# Antibody Fv substitutions against bacterial UPF0310 protein H0W16_08420

The target is UPF0310 protein H0W16_08420: MVTTRPREGSEGADTRYWVGVASRDHVRRGAEGGFCQLGHGKAAPVERLSPGDWIAYYSPRTEMRGGETVQAFTAIGTVEPGEPYRADQSADCHPVRRDVAWRRGANDAQIRPLLELLDFTRGQKNWGICFRRGSFEVSRADFTTIAEAMGVPDALPS

The starting Fv, with VH and VL each numbered sequentially: VH: EVQLVQSGAEVKKPGSSVKVSCKASGGSFPILAISWVRQAPGQGLEWMGVIFTRVGKTNYAQKFQGRVTITADESTSTAYMELSSLRSEDTAVYYCARLLLNAFANYSWGQGTLVTVSS VL: NFMLTQPHSVSESPGKTVTISCTRSSGSFGSNSAQWYQQRPGSAPTTVIYENSKRPSGVPDRFSGSIDSSSNSASLTISGLKTEDEADYYCQSMDKDFKYVVFGGGTKLTVL

Computed backbone of the complex, before any changes:
Amino acid sequence: MVTTRPREGSEGADTRYWVGVASRDHVRRGAEGGFCQLGHGKAAPVERLSPGDWIAYYSPRTEMRGGETVQAFTAIGTVEPGEPYRADQSADCHPVRRDVAWRRGANDAQIRPLLELLDFTRGQKNWGICFRRGSFEVSRADFTTIAEAMGVPDALPS
Amino acid sequence: EVQLVQSGAEVKKPGSSVKVSCKASGGSFPILAISWVRQAPGQGLEWMGVIFTRVGKTNYAQKFQGRVTITADESTSTAYMELSSLRSEDTAVYYCARLLLNAFANYSWGQGTLVTVSS
Amino acid sequence: NFMLTQPHSVSESPGKTVTISCTRSSGSFGSNSAQWYQQRPGSAPTTVIYENSKRPSGVPDRFSGSIDSSSNSASLTISGLKTEDEADYYCQSMDKDFKYVVFGGGTKLTVL
């Protein structure tokens, strides 16, 4: 594990807002376990998160290879205090995780109504390419739109 | 809960314009989207258009293209609907509303604004 | 664009059940959900069903919504009818591109 320092202070520190991409089945497992994994368990995407950051998952499908189309945001929450850690998911699978307080009242929010409202998709002919990244940072304005669409606008600080 | 409060009733002459305001208060802010819907006496609900207040994007019903302008002022939490070239058939109650756009959970309607167009 | 078609009126006795239909001319309610609004005389509309079948807080569970994919229709069902349910009811949905809102023509419910 690469040693990282926590960001200083909660007041005046820049909160960051993230989208992670995972199948809905993976998202549900993480939501039940109170954690996130990004980039198929890679360390670097998880290490970029800081406590207090916000993250929402986008799920293209129910399963990583196949299943049914979802094309929706499927979880939203805040990164909890603590450091990234390796987990023993199986004998040959040791993903890096970070704990997340997932919002319980959130609903899945389909992407299509949001395509012209989000800065990172607006004007994109092939909007799906935005989600080929395993994770990426978004503006607070875009994240607020996602939170509103998921039915949890009160979760974000004003 | 978000409350939508509209400006008062208006009497207008044919050919003039009207501008109705809709102020949002309470609940979470900012407001994501505000629709305008009208209802002529004894008639059904007729959607006029929407503004997505943060980005300023508007979509108008085809019937009102060229006559309706919907705007918003985030600093005052107020949306506006302006309808021009008024005719007697524009006599209606005009509502602002947070309508469900497939993913938005808060549902509130303004109290309505009667606009009467008569000579 | 598409249309939402509702019966002009329905009537039923107190305590009984009524179903109000809303047929969509193109597209489907699966992707572009149905909403239902109640409007009592002289009042602004209020939401009674959203996302096909969900109730806002404060709406009694005797109001229910459903979708029939084979007929491409949405239904509002009100059981245990009360005289205060006498109102106009509107279905609403969006076009396939989520740009425009469409209302049904409205259904007058009379409770006799």
């Amino acid at each position: 594990m690469v040693t990282t320092r926590p960001r200083e202070g909660s007041e005046g520190a820049d909160t960051r807002y993230w989208v992670g991409v995972a199948s809905r089945d993976h998202v549900r497992r993480g939501a039940e376990g109170g954690f996130c994994q990004l980039g198929h368990g890679k360390a670097a995407p998880v290490e970029r998160l800081s406590p207090g950051d916000w993250i929402a998952y986008y799920s293209p499908r129910t399963e990583m290879r196949g299943g049914e189309t979802v094309q929706a945001f499927t979880a939203i929450g805040t990164v909890e205090p603590g450091e990234p850690y390796r987990a023993d998911q199986s004998a040959d699978c040791h993903p890096v995780r970070r704990d997340v307080a997932w919002r319980r009242g959130a609903n899945d929010a389909q992407i299509r109504p949001l395509l012209e409202l989000l800065d990172f998709t607006r004007g994109q002919k092939n909007w799906g390419i935005c989600f080929r990244r395993g994770s990426f940072e978004v503006s607070r304005a875009d994240f607020t739109t996602i939170a509103e669409a998921m039915g949890v606008p009160d979760a974000l600080p004003s | 809960e978000v409350q939508l409060v509209q400006s008062g009733a208006e009497v207008k002459k044919p050919g003039s314009s009207v501008k109705v305001s809709c102020k949002a208060s309470g609940g979470s802010f900012p407001i994501l989207a505000i629709s305008w819907v009208r209802q002529a006496p004894g008639q059904g609900l007729e959607w006029m258009g929407v503004i997505f207040t943060r980005v300023g994007k508007t979509n108008y019903a085809q019937k009102f293209q060229g006559r309706v302008t919907i705007t918003a002022d985030e600093s005052t939490s107020t949306a506006y609907m302006e309808l021009s070239s008024l005719r007697s058939e524009d006599t209606a109650v005009y509502y602002c509303a947070r309508l469900l756009l497939n993913a938005f959970a808060n549902y509130s309607w303004g109290q309505g604004t009667l606009v009467t167009v008569s000579s | 664009n598409f249309m939402l078609t509702q019966p002009h009126s329905v009537s039923e006795s107190p305590g009984k059940t009524v179903t109000i239909s809303c047929t969509r001319s193109s597209g489907s309610f699966g992707s572009n959900s149905a909403q239902w609004y109640q409007q009592r005389p002289g009042s602004a509309p209020t939401t009674v069903i959203y996302e096909n079948s969900k109730r806002p807080s404060g709406v009694p569970d005797r109001f229910s919504g459903s979708i029939d994919s084979s007929s491409n229709s949405a239904s509002l069902t009100i059981s245990g009818l009360k005289t205060e349910d006498e109102a106009d009811y509107y279905c609403q949905s969006m076009d396939k591109d989520f740009k425009y809102v469409v209302f049904g023509g409205g259904t007058k419910l009379t409770v006799l």

All structures and binding changes here are computed predictions, unconfirmed by measurement.

## Trial 1: VH p.Phe52Leu

Does the VH p.Phe52Leu variant gain or lose affinity?

It is predicted to gain affinity, and becomes the running best. In CDR-H2, leucine rests against target Leu117 as phenylalanine did. Nearby VH Arg54 gains a hydrogen bond to that residue's backbone and a salt bridge with target Asp142, so the benefit may be indirect.

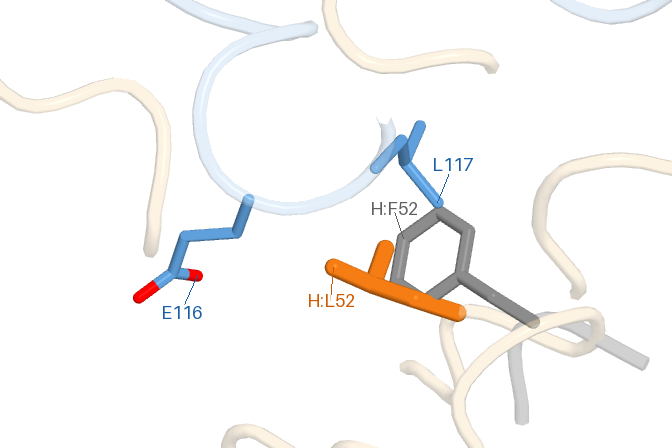
VH p.Phe52Leu, with the old side chain gray, the new one orange, and target Glu116 and Leu117 blue. These views use one predicted model apiece and draw its polar contacts as dashes; a bond that most other predictions lack is treated as absent in the text.

## Trial 2: VH p.Leu52Phe + VH p.Asn106Leu

Is there any need to worry about binding with VH p.Leu52Phe + VH p.Asn106Leu?

No, predicted binding improves greatly, and both carry forward. The restored VH Phe52 still meets target Leu117, while position 106 in CDR-H3 makes no lasting contact before or after. The pose shifts: VH Leu32, Val55 and Leu101 gain packing against target Thr144, Arg122 and Thr145 respectively, while some contacts elsewhere lapse.

This design differs from the start only by VH Leu106, which therefore accounts for the gain over the start, perhaps by reshaping the loop.

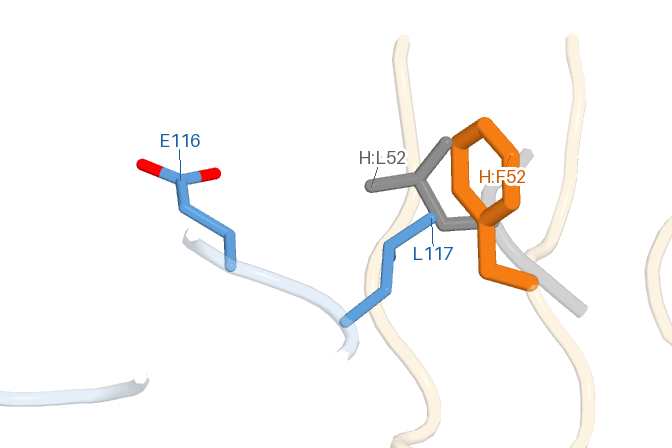
VH p.Leu52Phe beside target Glu116 and Leu117.

## Trial 3: VH p.Asn102Lys + VL p.Ser33Gly

What does VH p.Asn102Lys + VL p.Ser33Gly do to the interaction?

It loosens the modelled interaction, so the running best stands. Lysine in CDR-H3 lies against target Gly151 as asparagine did, and VL position 33 has no stable contact either way. VL Glu51 loses its hydrogen bond to target Asn107, a possible cost that cannot be assigned to either substitution.

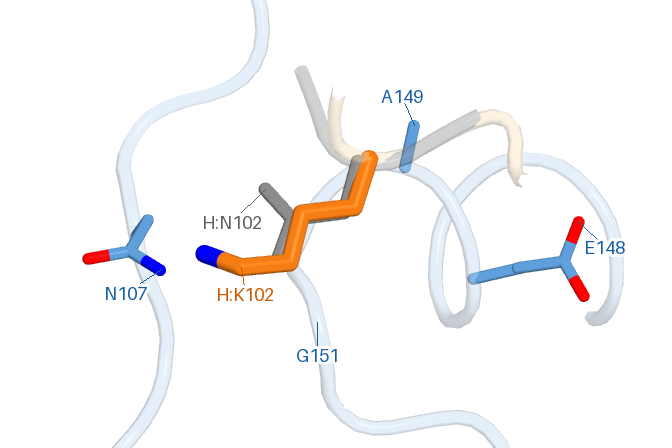
VH p.Asn102Lys with target Asn107, Glu148, Ala149 and Gly151.

## Trial 4: VH p.Arg54Phe + VH p.Phe104Leu

What is the verdict on VH p.Arg54Phe + VH p.Phe104Leu: tighter, looser or the same?

Much looser, by prediction, and neither is kept. VH Arg54 forms salt bridges with target Asp119 and Asp142 and a hydrogen bond to the target Leu117 backbone. Phenylalanine can supply none of these, and only leans on target Ala141 and Thr144.

In CDR-H3, Leu104 loses the old ring's contact with target Pro113, and VH Leu101 and Asn102 lose packing as the pose shifts. The missing polar network is a plausible cause, though it is not isolated.

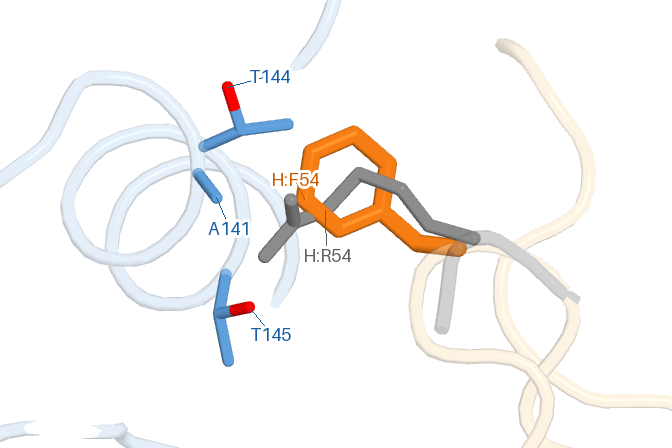
VH p.Arg54Phe near target Ala141, Thr144 and Thr145, with the old binder laid onto the new pose.

## Trial 5: VH p.Thr53Pro + VH p.Asn102Tyr

Does affinity rise or fall with VH p.Thr53Pro + VH p.Asn102Tyr?

Predicted affinity falls, and the running best stays. Tyrosine reaches beyond target Gly151 to Asn107 and Ala149, but the pose moves. VH Ile31 replaces VH Leu32 against target Thr144 and Glu148, and VH Phe29 leaves target Pro153. VH position 53 holds no contact in either form. The bulky ring or proline's constraint on the CDR-H2 backbone could be responsible.

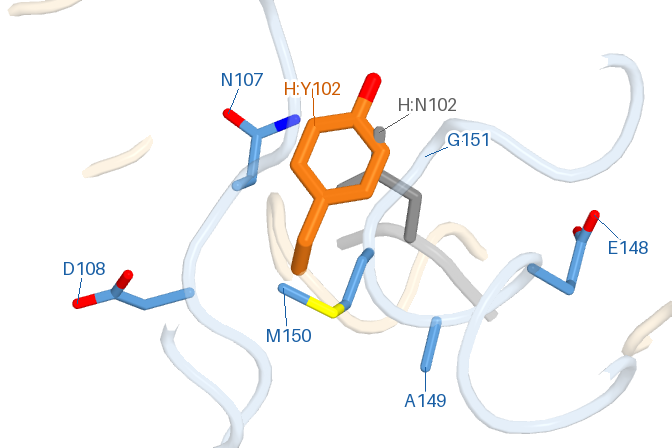
VH p.Asn102Tyr among target residues including Asn107, Ala149 and Gly151.

## Trial 6: VH p.Ser28Thr

Is VH p.Ser28Thr any cause for concern?

No, it seems to leave predicted binding about the same, and it is not adopted. This CDR-H1 serine has no persistent contact, and threonine only grazes target Ser158, consistent with a conservative change at the rim of the interface.

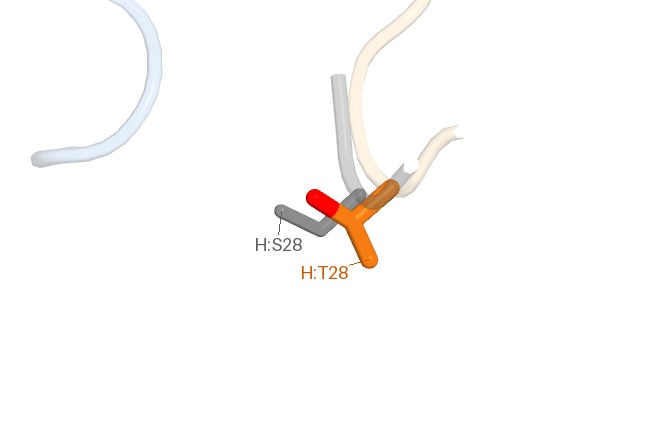
VH p.Ser28Thr, with no target residue close enough to draw.

## Trial 7: VH p.Leu32Ile + VH p.Leu101Asp

How does VH p.Leu32Ile + VH p.Leu101Asp affect the interaction?

It loosens the predicted interaction greatly, and both are dropped. In the running best, CDR-H1 Leu32 covers target Thr144 and Glu148, while CDR-H3 Leu101 covers target Thr145, Glu148 and Ala149 on the same helix. The variant cannot be placed reliably, so its contacts are unknown. Aspartate might be repelled by target Glu148, and isoleucine's different branching might fit poorly.

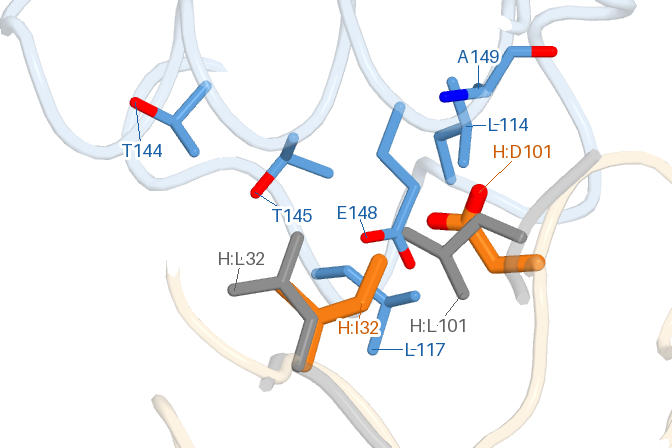
VH p.Leu32Ile + VH p.Leu101Asp laid onto the earlier pose, near target Thr144, Thr145, Glu148 and Ala149.

## Trial 8: VH p.Leu32Arg

Is binding tighter, looser or the same with VH p.Leu32Arg?

Far looser in the prediction, so leucine stays. Arginine keeps contact with target Thr144 and Glu148 and even adds a salt bridge to the latter, but VH Leu101 comes away from target Thr145. This spot seems to suit a compact nonpolar side chain, with the new charge pair failing to repay the disturbed packing.

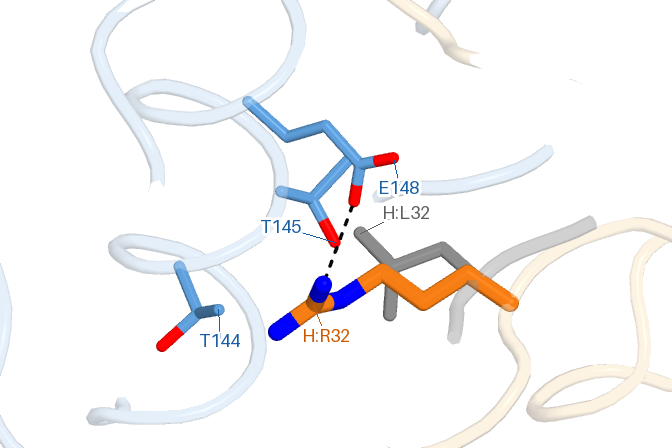
VH p.Leu32Arg with target Thr144, Thr145 and Glu148.

## Trial 9: VH p.Pro30Glu + VH p.Phe104Val

Does the VH p.Pro30Glu + VH p.Phe104Val variant gain or lose affinity?

It is predicted to lose a great deal, and is set aside. Beforehand, CDR-H1 Pro30 sits against target Thr144, and CDR-H3 Phe104 against target Pro113. The variant yields no trustworthy pose, so lost proline rigidity and lost aromatic surface remain guesses at the cause.

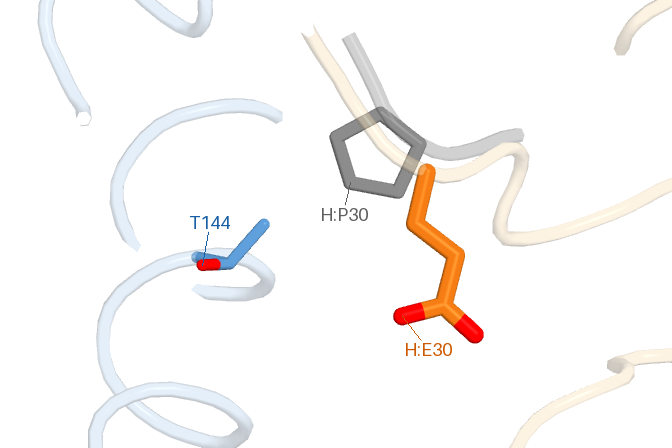
VH p.Pro30Glu laid onto the earlier pose, beside target Thr144.

## Trial 10: VH p.Ser28Thr + VH p.Asn102Ser + VH p.Phe104Trp + VL p.Met94Ala

Is there any need to worry about VH p.Ser28Thr + VH p.Asn102Ser + VH p.Phe104Trp + VL p.Met94Ala?

No, binding is expected to improve, and all four enter the running best. The VH Thr28 backbone now hydrogen-bonds to target Ser158, while VH Phe29 and Pro30 settle against target Pro157 and Ser158. VH Ser102 trades asparagine's contact with target Gly151 for packing against Ala149 and a backbone-to-backbone hydrogen bond with Glu148.

VH Trp104 gives up the contact with target Pro113, and VL position 94 has none to lose. The new backbone bonds may explain the gain, but no single substitution earns the credit, and VH Thr28 alone changes little.

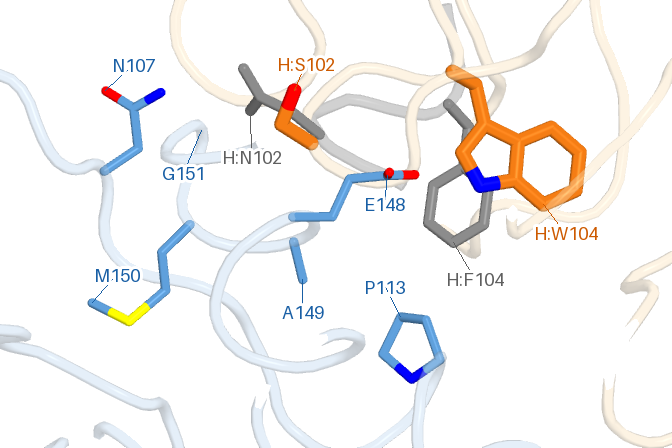
VH p.Asn102Ser + VH p.Phe104Trp with target residues including Pro113, Glu148, Ala149 and Gly151.

## Trial 11: VH p.Arg98Glu

What does VH p.Arg98Glu do to the interaction?

It loosens the computed interaction, so arginine stays. At the base of CDR-H3, a salt bridge with target Glu148 gives way to two neighbouring negative charges. Their repulsion probably drives the shift in pose, in which VH Thr28 and Phe29 lose hold of target Ser158 and Pro157.

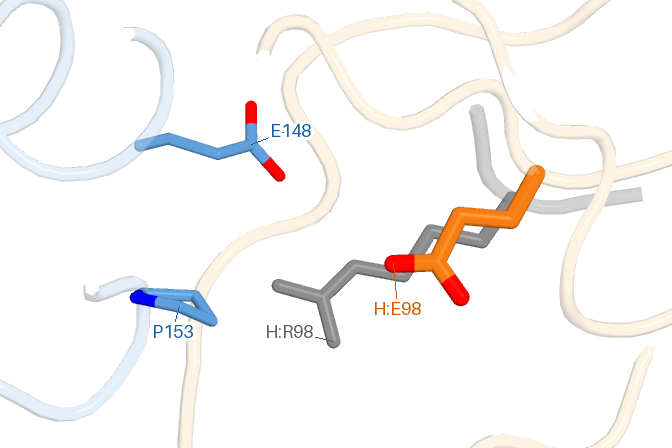
VH p.Arg98Glu with target Glu148 and Pro153.

## Trial 12: VH p.Pro30Gln + VH p.Leu32Lys + VH p.Leu100Ile + VL p.Asp97Trp

Does VH p.Pro30Gln + VH p.Leu32Lys + VH p.Leu100Ile + VL p.Asp97Trp give tighter, looser or unchanged binding?

Much looser, as modelled, and none is kept. VH Gln30 loses proline's contact with target Ser158, and VH Phe29 leaves target Pro157. VH Lys32 still meets target Thr144 and Glu148 but, like arginine, brings charge where leucine had none.

VH position 100 brushes target Glu148 either way, and VL Trp97 loses a faint contact with target Pro113. The CDR-H1 substitutions are the likelier causes, though this trial cannot separate them.

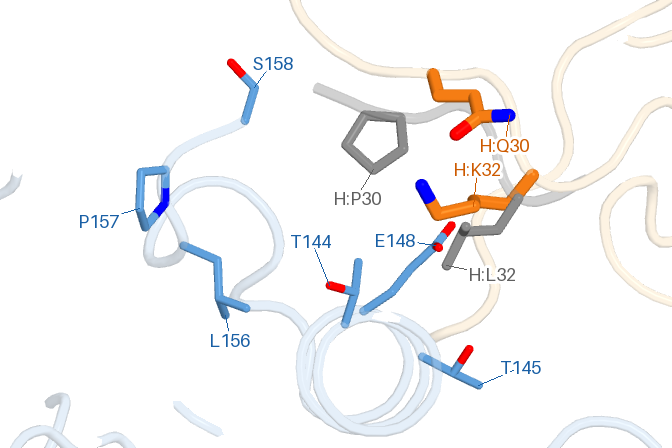
VH p.Pro30Gln + VH p.Leu32Lys with target residues including Thr144, Glu148, Pro157 and Ser158.

## Trial 13: VH p.Pro30Ser + VL p.Lys54Gln

Is affinity gained or lost with VH p.Pro30Ser + VL p.Lys54Gln?

Predicted affinity drops sharply, and the running best holds. VH Ser30 loses proline's packing against target Ser158, VH Thr28 loses its hydrogen bonds there, and VH Phe29 leaves target Asp154. In CDR-L2, Gln54 lacks lysine's light contacts with target Gly105, Asn107 and Gly151.

Gains elsewhere, including a salt bridge from VH Lys57 to target Glu116, do not compensate. Proline may hold CDR-H1 in shape, although it is never replaced alone.

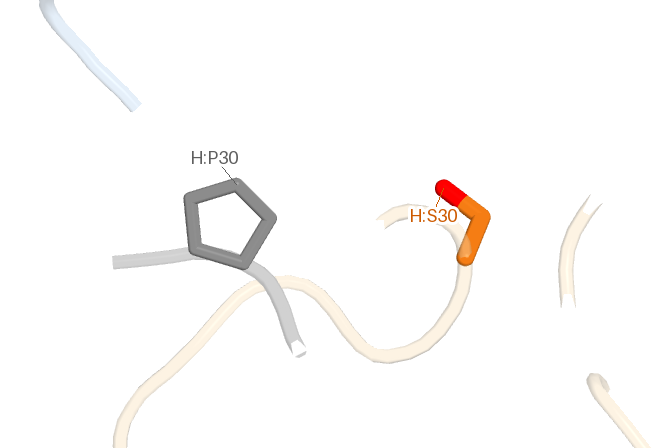
VH p.Pro30Ser, with the old binder laid onto the new pose and no target residue close enough to draw.

## Trial 14: VH p.Arg54Leu + VH p.Val55Asn + VH p.Lys57Arg + VH p.Leu99Val

Is VH p.Arg54Leu + VH p.Val55Asn + VH p.Lys57Arg + VH p.Leu99Val any cause for concern?

Yes, binding is predicted to worsen greatly, and none carries forward. VH Leu54, like phenylalanine earlier, touches target Ala141 and Thr144 but forfeits arginine's polar bonds. VH Asn55 only skims target Leu117 and Arg122, where valine packed. VH Arg57 pairs with target Glu116 but approaches the positive Arg122, and VH position 99 stays marginal.

The pose shifts and CDR-H1 loses contacts with the target's tail. Losing VH Arg54 is again a plausible but unisolated cause.

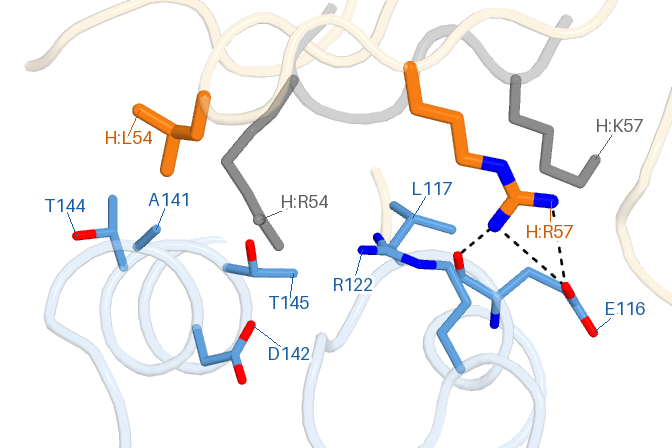
VH p.Arg54Leu + VH p.Lys57Arg with target residues including Glu116, Leu117, Arg122, Ala141 and Asp142.

## The overall best design

The trial 10 design is the overall best, with a confidently modelled interface and far better predicted binding than the start. It carries VH p.Ser28Thr + VH p.Asn102Ser + VH p.Phe104Trp + VH p.Asn106Leu + VL p.Met94Ala.

Its sequence: VH: EVQLVQSGAEVKKPGSSVKVSCKASGGTFPILAISWVRQAPGQGLEWMGVIFTRVGKTNYAQKFQGRVTITADESTSTAYMELSSLRSEDTAVYYCARLLLSAWALYSWGQGTLVTVSS VL: NFMLTQPHSVSESPGKTVTISCTRSSGSFGSNSAQWYQQRPGSAPTTVIYENSKRPSGVPDRFSGSIDSSSNSASLTISGLKTEDEADYYCQSADKDFKYVVFGGGTKLTVL

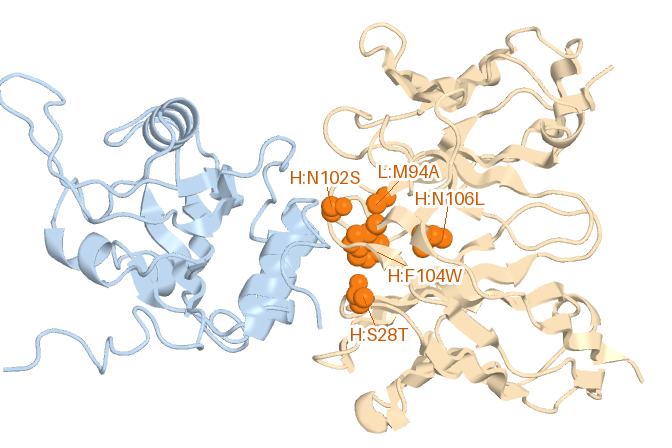
The whole complex, with the target pale blue, the binder pale orange and side chains that differ from the start as orange spheres.

## What this target wants from a binder

The predictions favor nonpolar packing along the target helix from Thr144 to Ala149, supplied by VH Leu32 and Leu101. They also favor arginines opposite the target's acids: VH Arg98 facing Glu148 and, judging from combined substitutions, VH Arg54 facing Asp119 and Asp142. Hydrophobic residues at VH 52 and 55 cover target Leu117, while VL Glu51 and Phe98 meet target Asn107 and Pro113.

Leucine is favored at VH 106 despite lacking a stable contact. More tentatively, the predictions favor a small residue at VH 102 and proline at VH 30, with VH Thr28 and Phe29 lying along the target's tail.

They disfavor a long positive side chain at VH 32 and an acid at VH 98, and probably also an acid at VH 101 or a hydrophobic residue at VH 54. An added salt bridge is no assurance of better predicted binding when existing packing is lost.